The target is RayT, a REP element-mobilizing transposase from Lentisphaerota, and the sequence used here may be a single domain of it.

Target sequence: MSYTRLMYHIVFRTKRSIPALSVEHETSFYSYVWGIIKNKKSVLYRIGGMPDHVHILIDLHPSLSLSDFIREMKTATNGWLKDHHQEFPLFIGWGDGYAAFSYSLSEKDAIINYIINQKEHHKTVSFAEEYRQFIVANGCEVDERFFLND

The binder is an 84-residue minibinder that starts as: QNYGDEPLSPADYREISDRIDELRKILAEEKDPDVRKTIRFIIEELEEIRRKGKGPQYYKDVMEFVPQLLPPATAQRLLDFLRQ

Here is the predicted structure of the unmutated complex.
Amino acid sequence: MSYTRLMYHIVFRTKRSIPALSVEHETSFYSYVWGIIKNKKSVLYRIGGMPDHVHILIDLHPSLSLSDFIREMKTATNGWLKDHHQEFPLFIGWGDGYAAFSYSLSEKDAIINYIINQKEHHKTVSFAEEYRQFIVANGCEVDERFFLND
Amino acid sequence: QNYGDEPLSPADYREISDRIDELRKILAEEKDPDVRKTIRFIIEELEEIRRKGKGPQYYKDVMEFVPQLLPPATAQRLLDFLRQ
Repeated sequence: MSYTRLMYHIVFRTKRSIPALSVEHETSFYSYVWGIIKNKKSVLYRIGGMPDHVHILIDLHPSLSLSDFIREMKTATNGWLKDHHQEFPLFIGWGDGYAAFSYSLSEKDAIINYIINQKEHHKTVSFAEEYRQFIVANGCEVDERFFLND
Repeated sequence: QNYGDEPLSPADYREISDRIDELRKILAEEKDPDVRKTIRFIIEELEEIRRKGKGPQYYKDVMEFVPQLLPPATAQRLLDFLRQ
């Protein structure tokens, strides 16, 4: 018996930060994402965000590449959102790239609470500010020439 | 231990079964097809946990986040029922 906990906080935005993930219909989109994650033998802890971006906290199955998982999720959700154009008429695609960082199980509840509070958080904080802080807090350097440049 | 490998207690079985029964009652009254699909998806997940006989913490995590997949009125009804 093998034991794993590969917990990732994943963040990516809609193309050009267009507010395409309508709050009225976001719950059906989140349910679709949950189905993708289950089909990949992985565990969803929390999904949330704003009309222009998503936050996803997962436990990734040890047989999956993180980059392949995110690419396949972005591809599947891109198709689903375009097929649901009546509910998501502004969606034209995802922005390039993503940020994803691993965390210990002891950090799970703090991250879940952060994701729960997304709508309140962004009353005073832009996505660009949040994304920069997320990247920098995890020890990466932001190159301003390419930051959120699509 | 892997997440979701802890065995269910008899109390866990009863609670999960009660939640499934409650969700089926909500489903029977719900008319919005998208909401109905989400409720069925939740029920299917709980049925899987019960069938495997393990994952009491996974069950709790699922029940913690699923109200946010539902319209506010439906979510509140689920939360109110769970408190009784």

The site on the target comprises a helix carrying T27, S28, Y30, S31, W34 and K38, and a neighbouring strand running from V43 to I47. The target's N-terminal residues, E87 and K108 also lie at the site.

In the starting design, the binder's second helix meets the target helix through T38, F41, I42 and E45. Its third helix spans both target helix and strand, using Y58, D61, V62, F65, V66, Q68 and L69, while its N-terminal loop reaches the target's N-terminus. All structures and outcomes here are computed predictions, and none has been tested experimentally.

## Trial 1: L69Y

With L69Y, the design is predicted to bind far more weakly. The original leucine, on the binder's third helix, rests against target Y30 and W34. The tyrosine variant cannot be placed reliably on the target, so its contacts are unknown. A plausible reading is that the larger, hydroxyl-bearing ring does not fit beside those two aromatics.

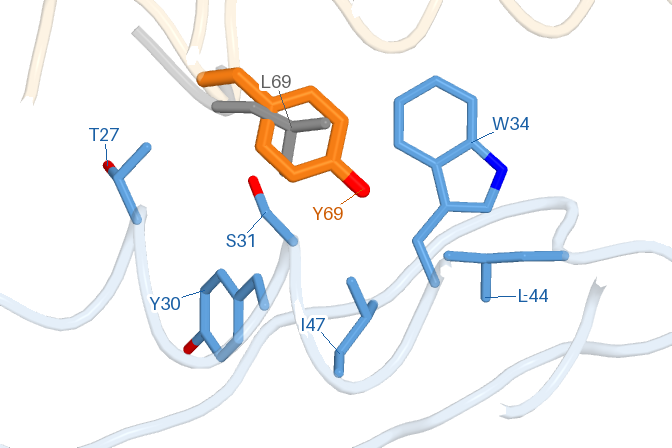
L69Y, with the old side chain in gray, the new one in orange, and target residues including Y30, S31 and W34 in blue. Here and below, any dashes link polar atoms that lie close in one sampled model; the text follows the consensus of the predictions, so the two can differ.

## Trial 2: F65I

F65I ranks better than the start and becomes the best design so far. On the third helix, phenylalanine touches target W34 and L44, whereas isoleucine lies against L44 and R46. Binder D61 also gains contact with target Y45, while binder V66 leaves target W34. The compact, branched side chain may let this helix settle closer to the target strand.

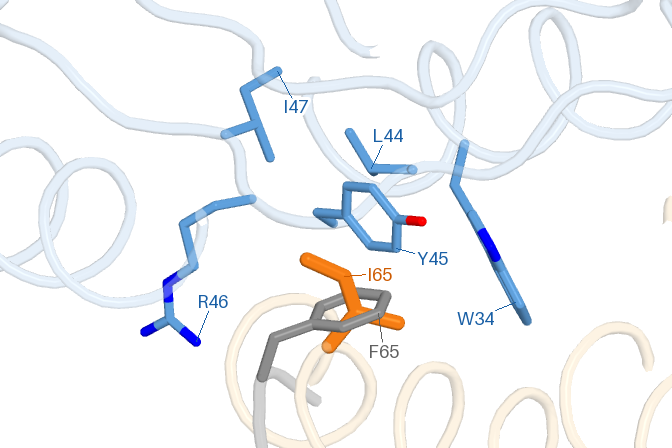
F65I beside target W34, L44, Y45 and R46.

## Trial 3: E64A and I65F

Predicted affinity falls when E64A is paired with I65F. The restored phenylalanine trades target R46 for W34, and binder V62 and V66 also meet that tryptophan, but binder T38 loses its packing against target S31. Binder E64 only grazes target R46, and A64 hydrogen-bonds to it through the backbone. Undoing the previous substitution could account for the decline, although a contribution from E64A cannot be excluded.

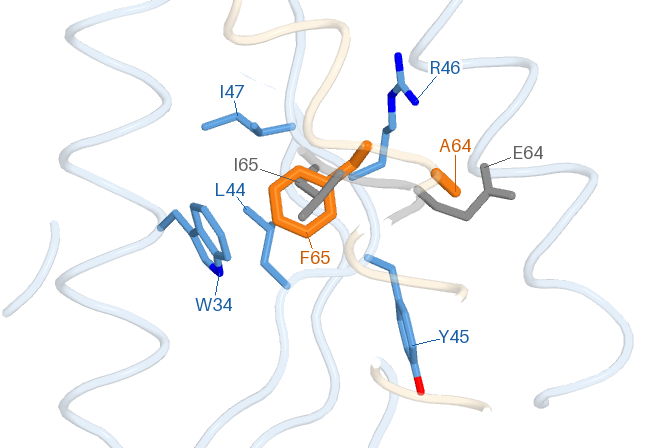
I65F and E64A near target W34, L44 and R46.

## Trial 4: Y58D, V62A and L70F

Together, Y58D, V62A and L70F are expected to hurt binding severely. Beforehand, binder Y58 covers target V43, while binder V62 and L70 lightly brush target W34 and T27, respectively. No dependable complex emerges afterwards. Putting a carboxylate against a valine and trimming a side chain near tryptophan could both cost hydrophobic contact, but the three effects cannot be separated.

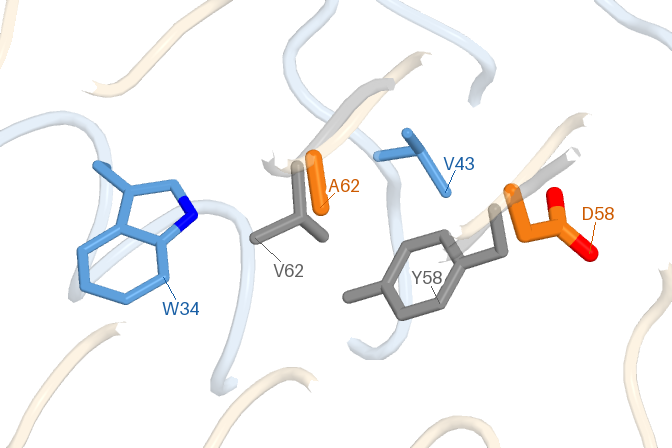
Y58D and V62A with target W34 and V43.

## Trial 5: D61W and Q68D

The design carrying D61W and Q68D ranks far worse. Binder D61 normally lies against target Y45 and forms a salt bridge with K108. Binder Q68 sits along target R46 and I47, hydrogen-bonding to the I47 backbone. The variant's placement is uncertain, but tryptophan cannot make that salt bridge, and aspartate lacks glutamine's reach and hydrogen-bond donor. Either change could matter.

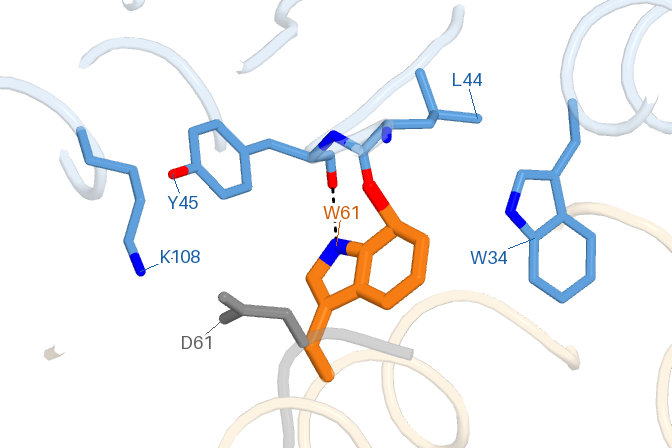
D61W among target W34, L44, Y45 and K108.

## Trial 6: R14K, I65F and Q68Y

Combining R14K, I65F and Q68Y is predicted to impair binding greatly. Binder R14, on the first helix, has no lasting target contact, whereas binder I65 and Q68 both engage the target strand. The new contacts cannot be read with confidence. Phenylalanine is already the less favored residue at position 65, and a second ring one helical turn away may add crowding.

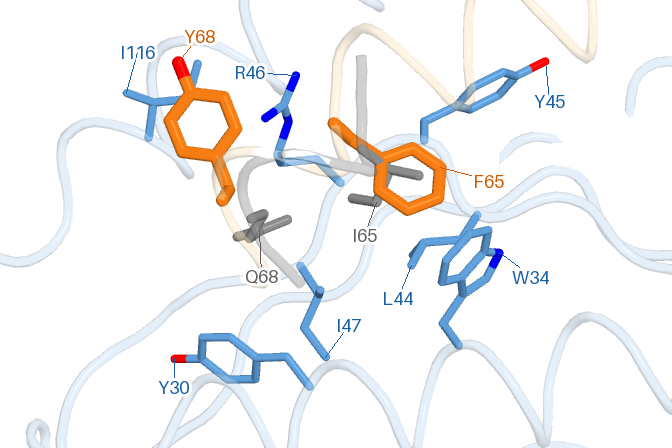
I65F and Q68Y near target W34, L44, R46 and I47.

## Trial 7: Y13R

Y13R leaves predicted affinity about the same and is not kept. Neither tyrosine nor arginine at this first-helix position contacts the target consistently, which probably explains why exchanging an aromatic ring for a positive charge matters so little.

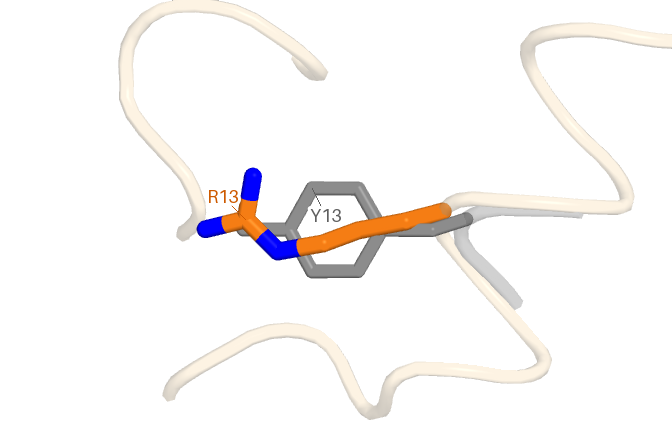
Y13R, with no target residue close enough to be drawn.

## Trial 8: K37E, D61N and Q68F

The combination of K37E, D61N and Q68F ranks about level with the best design so far and is not carried forward. Binder position 37 stays off the interface. Binder N61 gives up the salt bridge to target K108, but keeps Y45 and hydrogen-bonds to the L44 backbone. Binder F68 loses the bond to target I47 and lies against R46 and I116. New contacts may offset the lost ones, so neither original polar interaction appears indispensable in this combination.

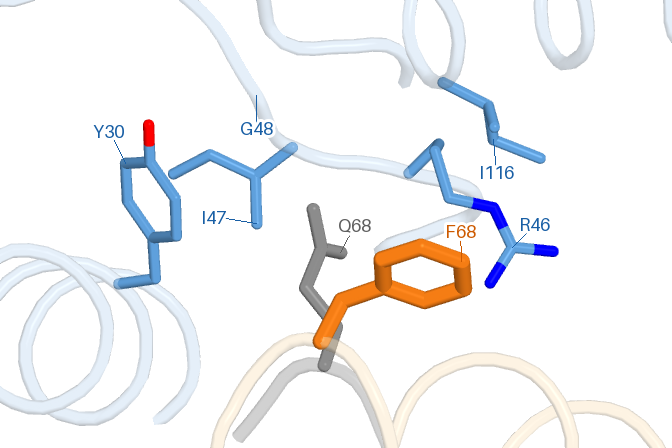
Q68F with target Y30, R46, I47 and I116.

## Trial 9: R40E

R40E is expected neither to help nor to hurt, and R40 stays. This second-helix position makes no regular contact with the target with either charge. Binder Y3 loses its contact with target R5, at no evident cost.

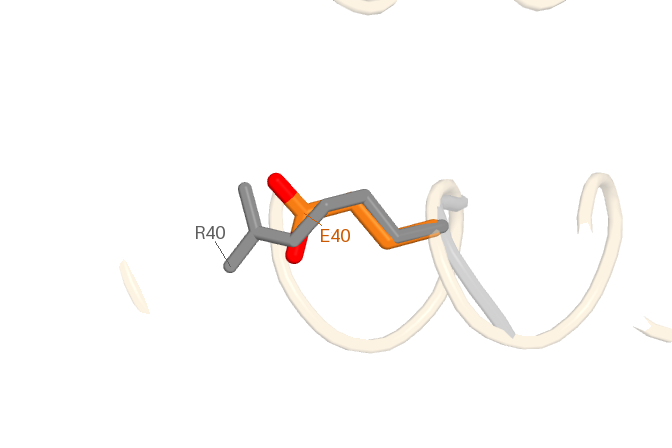
R40E, with no target residue near enough to show.

## Trial 10: I42L, K54N and Q68Y

Predicted affinity falls steeply with I42L, K54N and Q68Y. Before the change, binder I42 presses against target W34, binder K54 sits in a loop without a target partner, and binder Q68 engages the target strand. The variant has no trustworthy bound arrangement. Q68Y is shared with trial 6, which makes it a suspect, but the similar phenylalanine is tolerated in trial 8, and reshaping the contact with W34 could also be responsible.

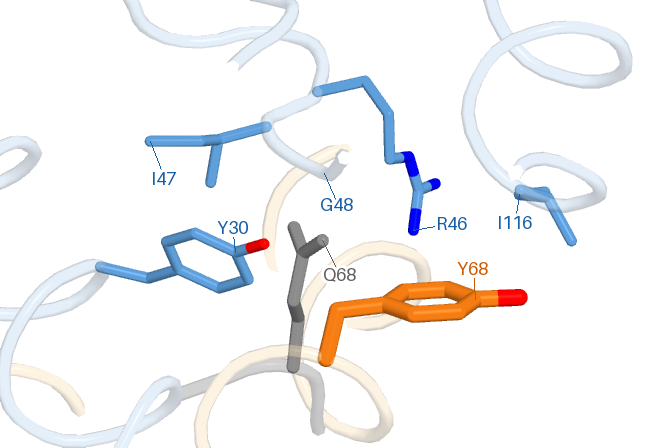
Q68Y beside target Y30, R46, I47 and I116.

## Trial 11: Y13R and F41M

With Y13R and F41M, the binder is predicted to bind more tightly, and both join F65I in the best design so far. Since Y13R alone is neutral in trial 7 and still has no target partner, F41M is the likelier cause. On the second helix, methionine touches target W34 just as phenylalanine does, and its flexible chain may adapt better to the ring. The contacts themselves do not explain the gain: binder Y3 and E45 actually lose packing against target R5 and K38, respectively.

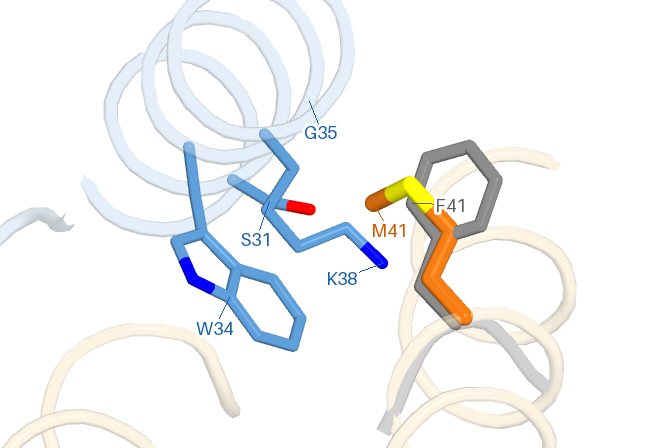
F41M next to target S31, W34, G35 and K38.

## Trial 12: D21A

D21A makes essentially no difference to the ranking and is not adopted. Neither side chain at this first-helix position engages the target steadily, so the negative charge seems to contribute little to the modelled interface.

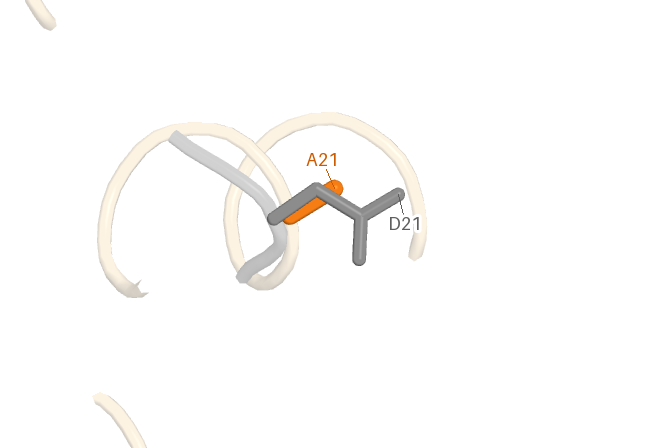
D21A, with no target residue within drawing distance.

## Trial 13: L70Y

L70Y ranks far worse. This binder residue lies in the loop just after the third helix, and both leucine and tyrosine only skim target T27. The contacts do not account for so large a penalty, but the result warns against assuming that a lightly touching position is free to change.

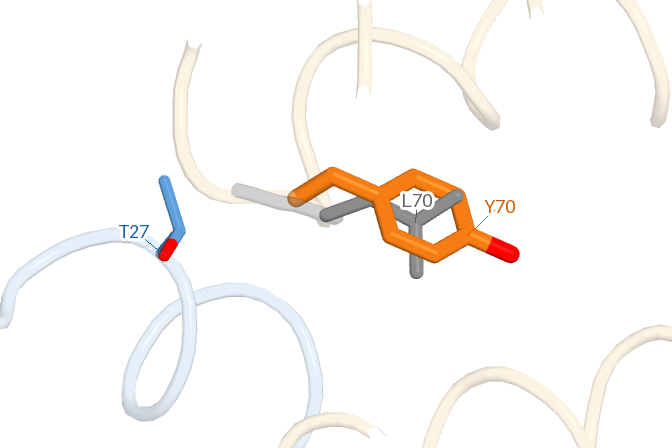
L70Y beside target T27.

## Trial 14: R14K, I39L and Q68A

R14K, I39L and Q68A together are predicted to improve binding, and all three are carried forward. Binder positions 14 and 39 have no persistent target contact before or after. Alanine at binder position 68 gives up glutamine's packing against target Y30 and I47 and its hydrogen bond to the I47 backbone, leaving only glancing contacts.

Elsewhere, binder Y3 and V62 gain contact with target R5 and W34, respectively. Binder L69 loses packing against target S31, and binder D34 comes near the like-charged target E87. A smaller residue at position 68 may let the helix seat differently, but none of the three substitutions is tested alone.

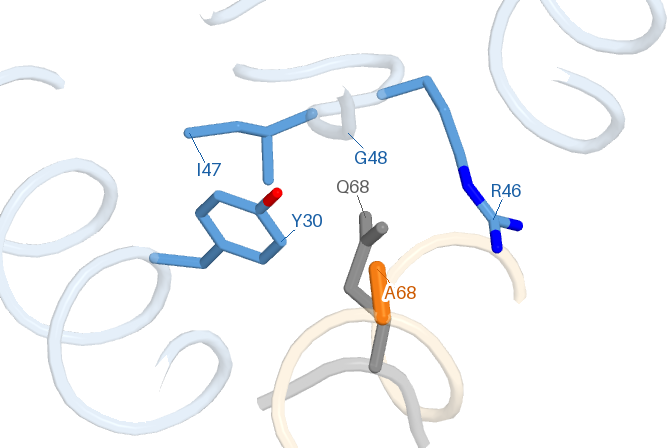
Q68A with target Y30, R46, I47 and G48.

## Trial 15: E45M

E45M is expected to hurt binding badly. The glutamate, on the binder's second helix, rests on target W34 and forms a salt bridge with K38. Methionine touches both residues but cannot pair with the lysine's charge. Binder Y3 also loses target R5, and the backbone of binder L69 loses a hydrogen bond to target S31. This single substitution suggests that hydrophobic contact is a poor replacement for the charge pair.

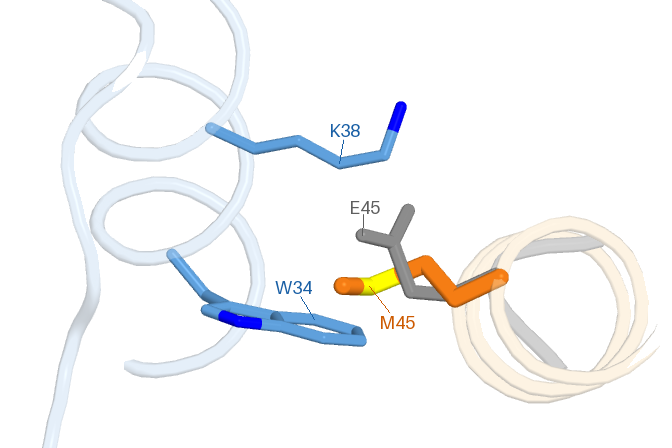
E45M against target W34 and K38.

## Trial 16: N2S, E45D and D61Y

The variant with N2S, E45D and D61Y is predicted to bind much more weakly. Binder N2 ordinarily hydrogen-bonds to the backbone of target S2 and touches target Y3, while binder E45 and D61 pair with target K38 and K108, respectively. No reliable placement is found for the variant. Tyrosine removes one charge and the shorter aspartate may hold the other out of reach, so both salt bridges could be compromised.

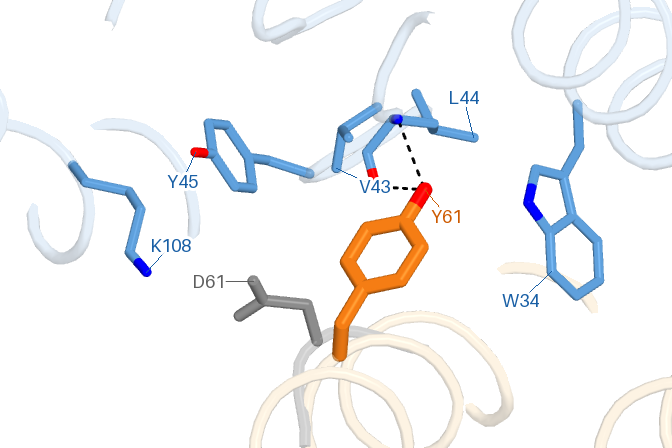
D61Y near target V43, L44, Y45 and K108.

## Trial 17: A68L

With A68L, predicted affinity falls. Leucine makes firmer contact with target R46 than alanine does, and binder Y3, M41 and L69 gain packing against target V43, K38 and S31, respectively. However, the backbone of binder E64 loses its hydrogen bond to target R46, binder I65 leaves target Y45, and binder D34 leaves target S28. The leucine may win its own contact by nudging the third helix out of a better position along the strand.

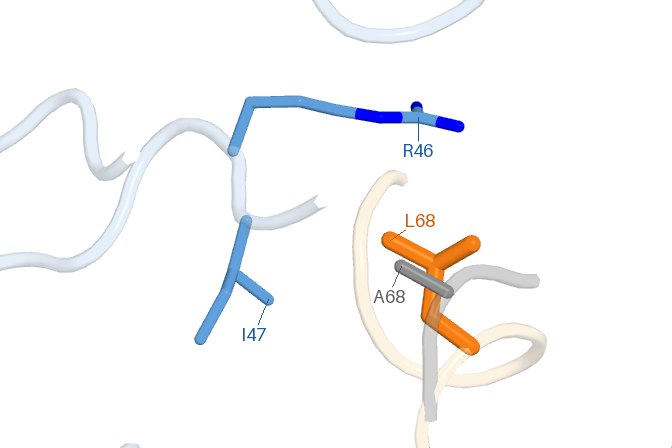
A68L beside target R46 and I47.

## Trial 18: L69G

L69G is predicted to impair binding sharply. The binder's leucine lies against target Y30 and W34, with its backbone hydrogen-bonded to S31, and the glycine variant cannot be positioned with confidence. Glycine removes the hydrophobic side chain and may also loosen the end of the helix. Taken with trial 1, this suggests a need for a nonpolar residue of about leucine's size.

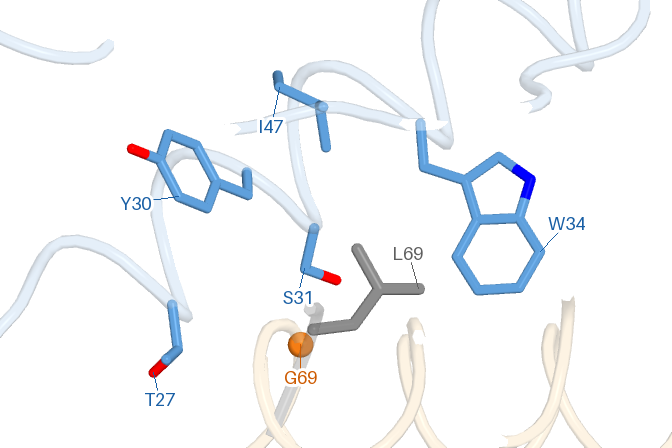
L69G among target Y30, S31, W34 and I47.

## Trial 19: D61G, E64Y and A68Q

D61G, E64Y and A68Q give a design that ranks far worse, so the best design so far stands. Binder G61 loses both target Y45 and K108. Binder Y64 reaches target I112 but no longer makes the backbone bond to R46, and binder Q68 recovers its bond to target I47. The binder's N-terminus gains contacts with target D59 and R5, while binder V62 leaves target W34 and binder D34 moves away from target S28 and E87. The emptied position 61 is a plausible cause, though it is not isolated.

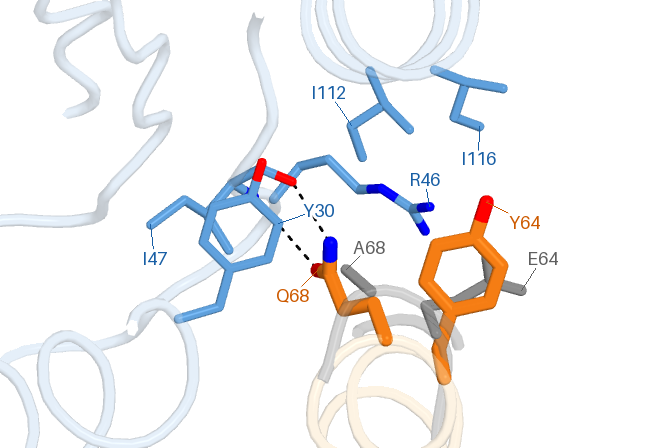
A68Q and E64Y with target R46, I47 and I112.

## The final design

The overall best is the design from trial 14, carrying Y13R, R14K, I39L, F41M, F65I and Q68A. It ranks far better than the start, and its interface is predicted with confidence.

Final sequence: QNYGDEPLSPADRKEISDRIDELRKILAEEKDPDVRKTLRMIIEELEEIRRKGKGPQYYKDVMEIVPALLPPATAQRLLDFLRQ

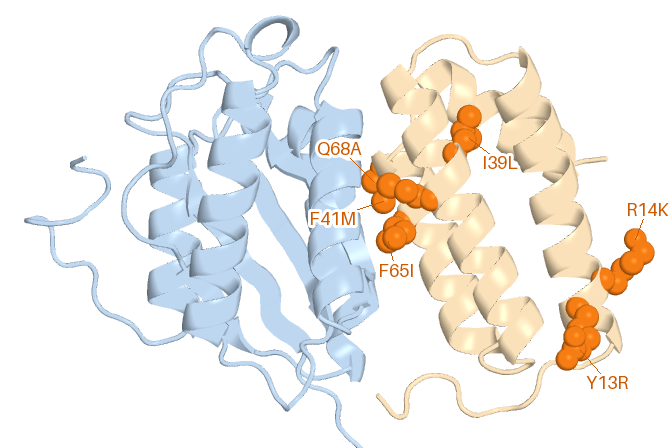
The whole final complex, with the target in pale blue, the binder in pale orange, and side chains that differ from the start as orange spheres.

## What this target wants from a binder

The predictions favor nonaromatic hydrophobic side chains gathered around target W34, supplied here by binder M41, I42, V62, I65 and L69. Isoleucine is preferred to phenylalanine at binder position 65, where it also reaches the target strand, and methionine is probably preferred to phenylalanine at 41. Position 69 favors leucine against target Y30 and W34, with both tyrosine and glycine ranking far worse.

Around this core, the best-supported polar feature is the salt bridge from binder E45 to target K38. Binder position 61 appears to suit a small polar residue against target Y45: aspartate also pairs with target K108, and asparagine is tolerated in one combination. Tryptophan, tyrosine and glycine there appear only in poorly ranked combinations. Binder N2, T38 and Y58 keep their contacts with target S2, S31 and V43, respectively, though their individual worth is untested.

At binder position 68, alanine ranks above leucine, but size alone is no rule, since phenylalanine is tolerated in place of glutamine alongside other substitutions. Single changes away from the interface, at binder positions 13, 21 and 40, do little. The predictions argue against removing the charge at 45, greatly enlarging or shrinking L69, and putting tyrosine at 70 or, less certainly, at 68.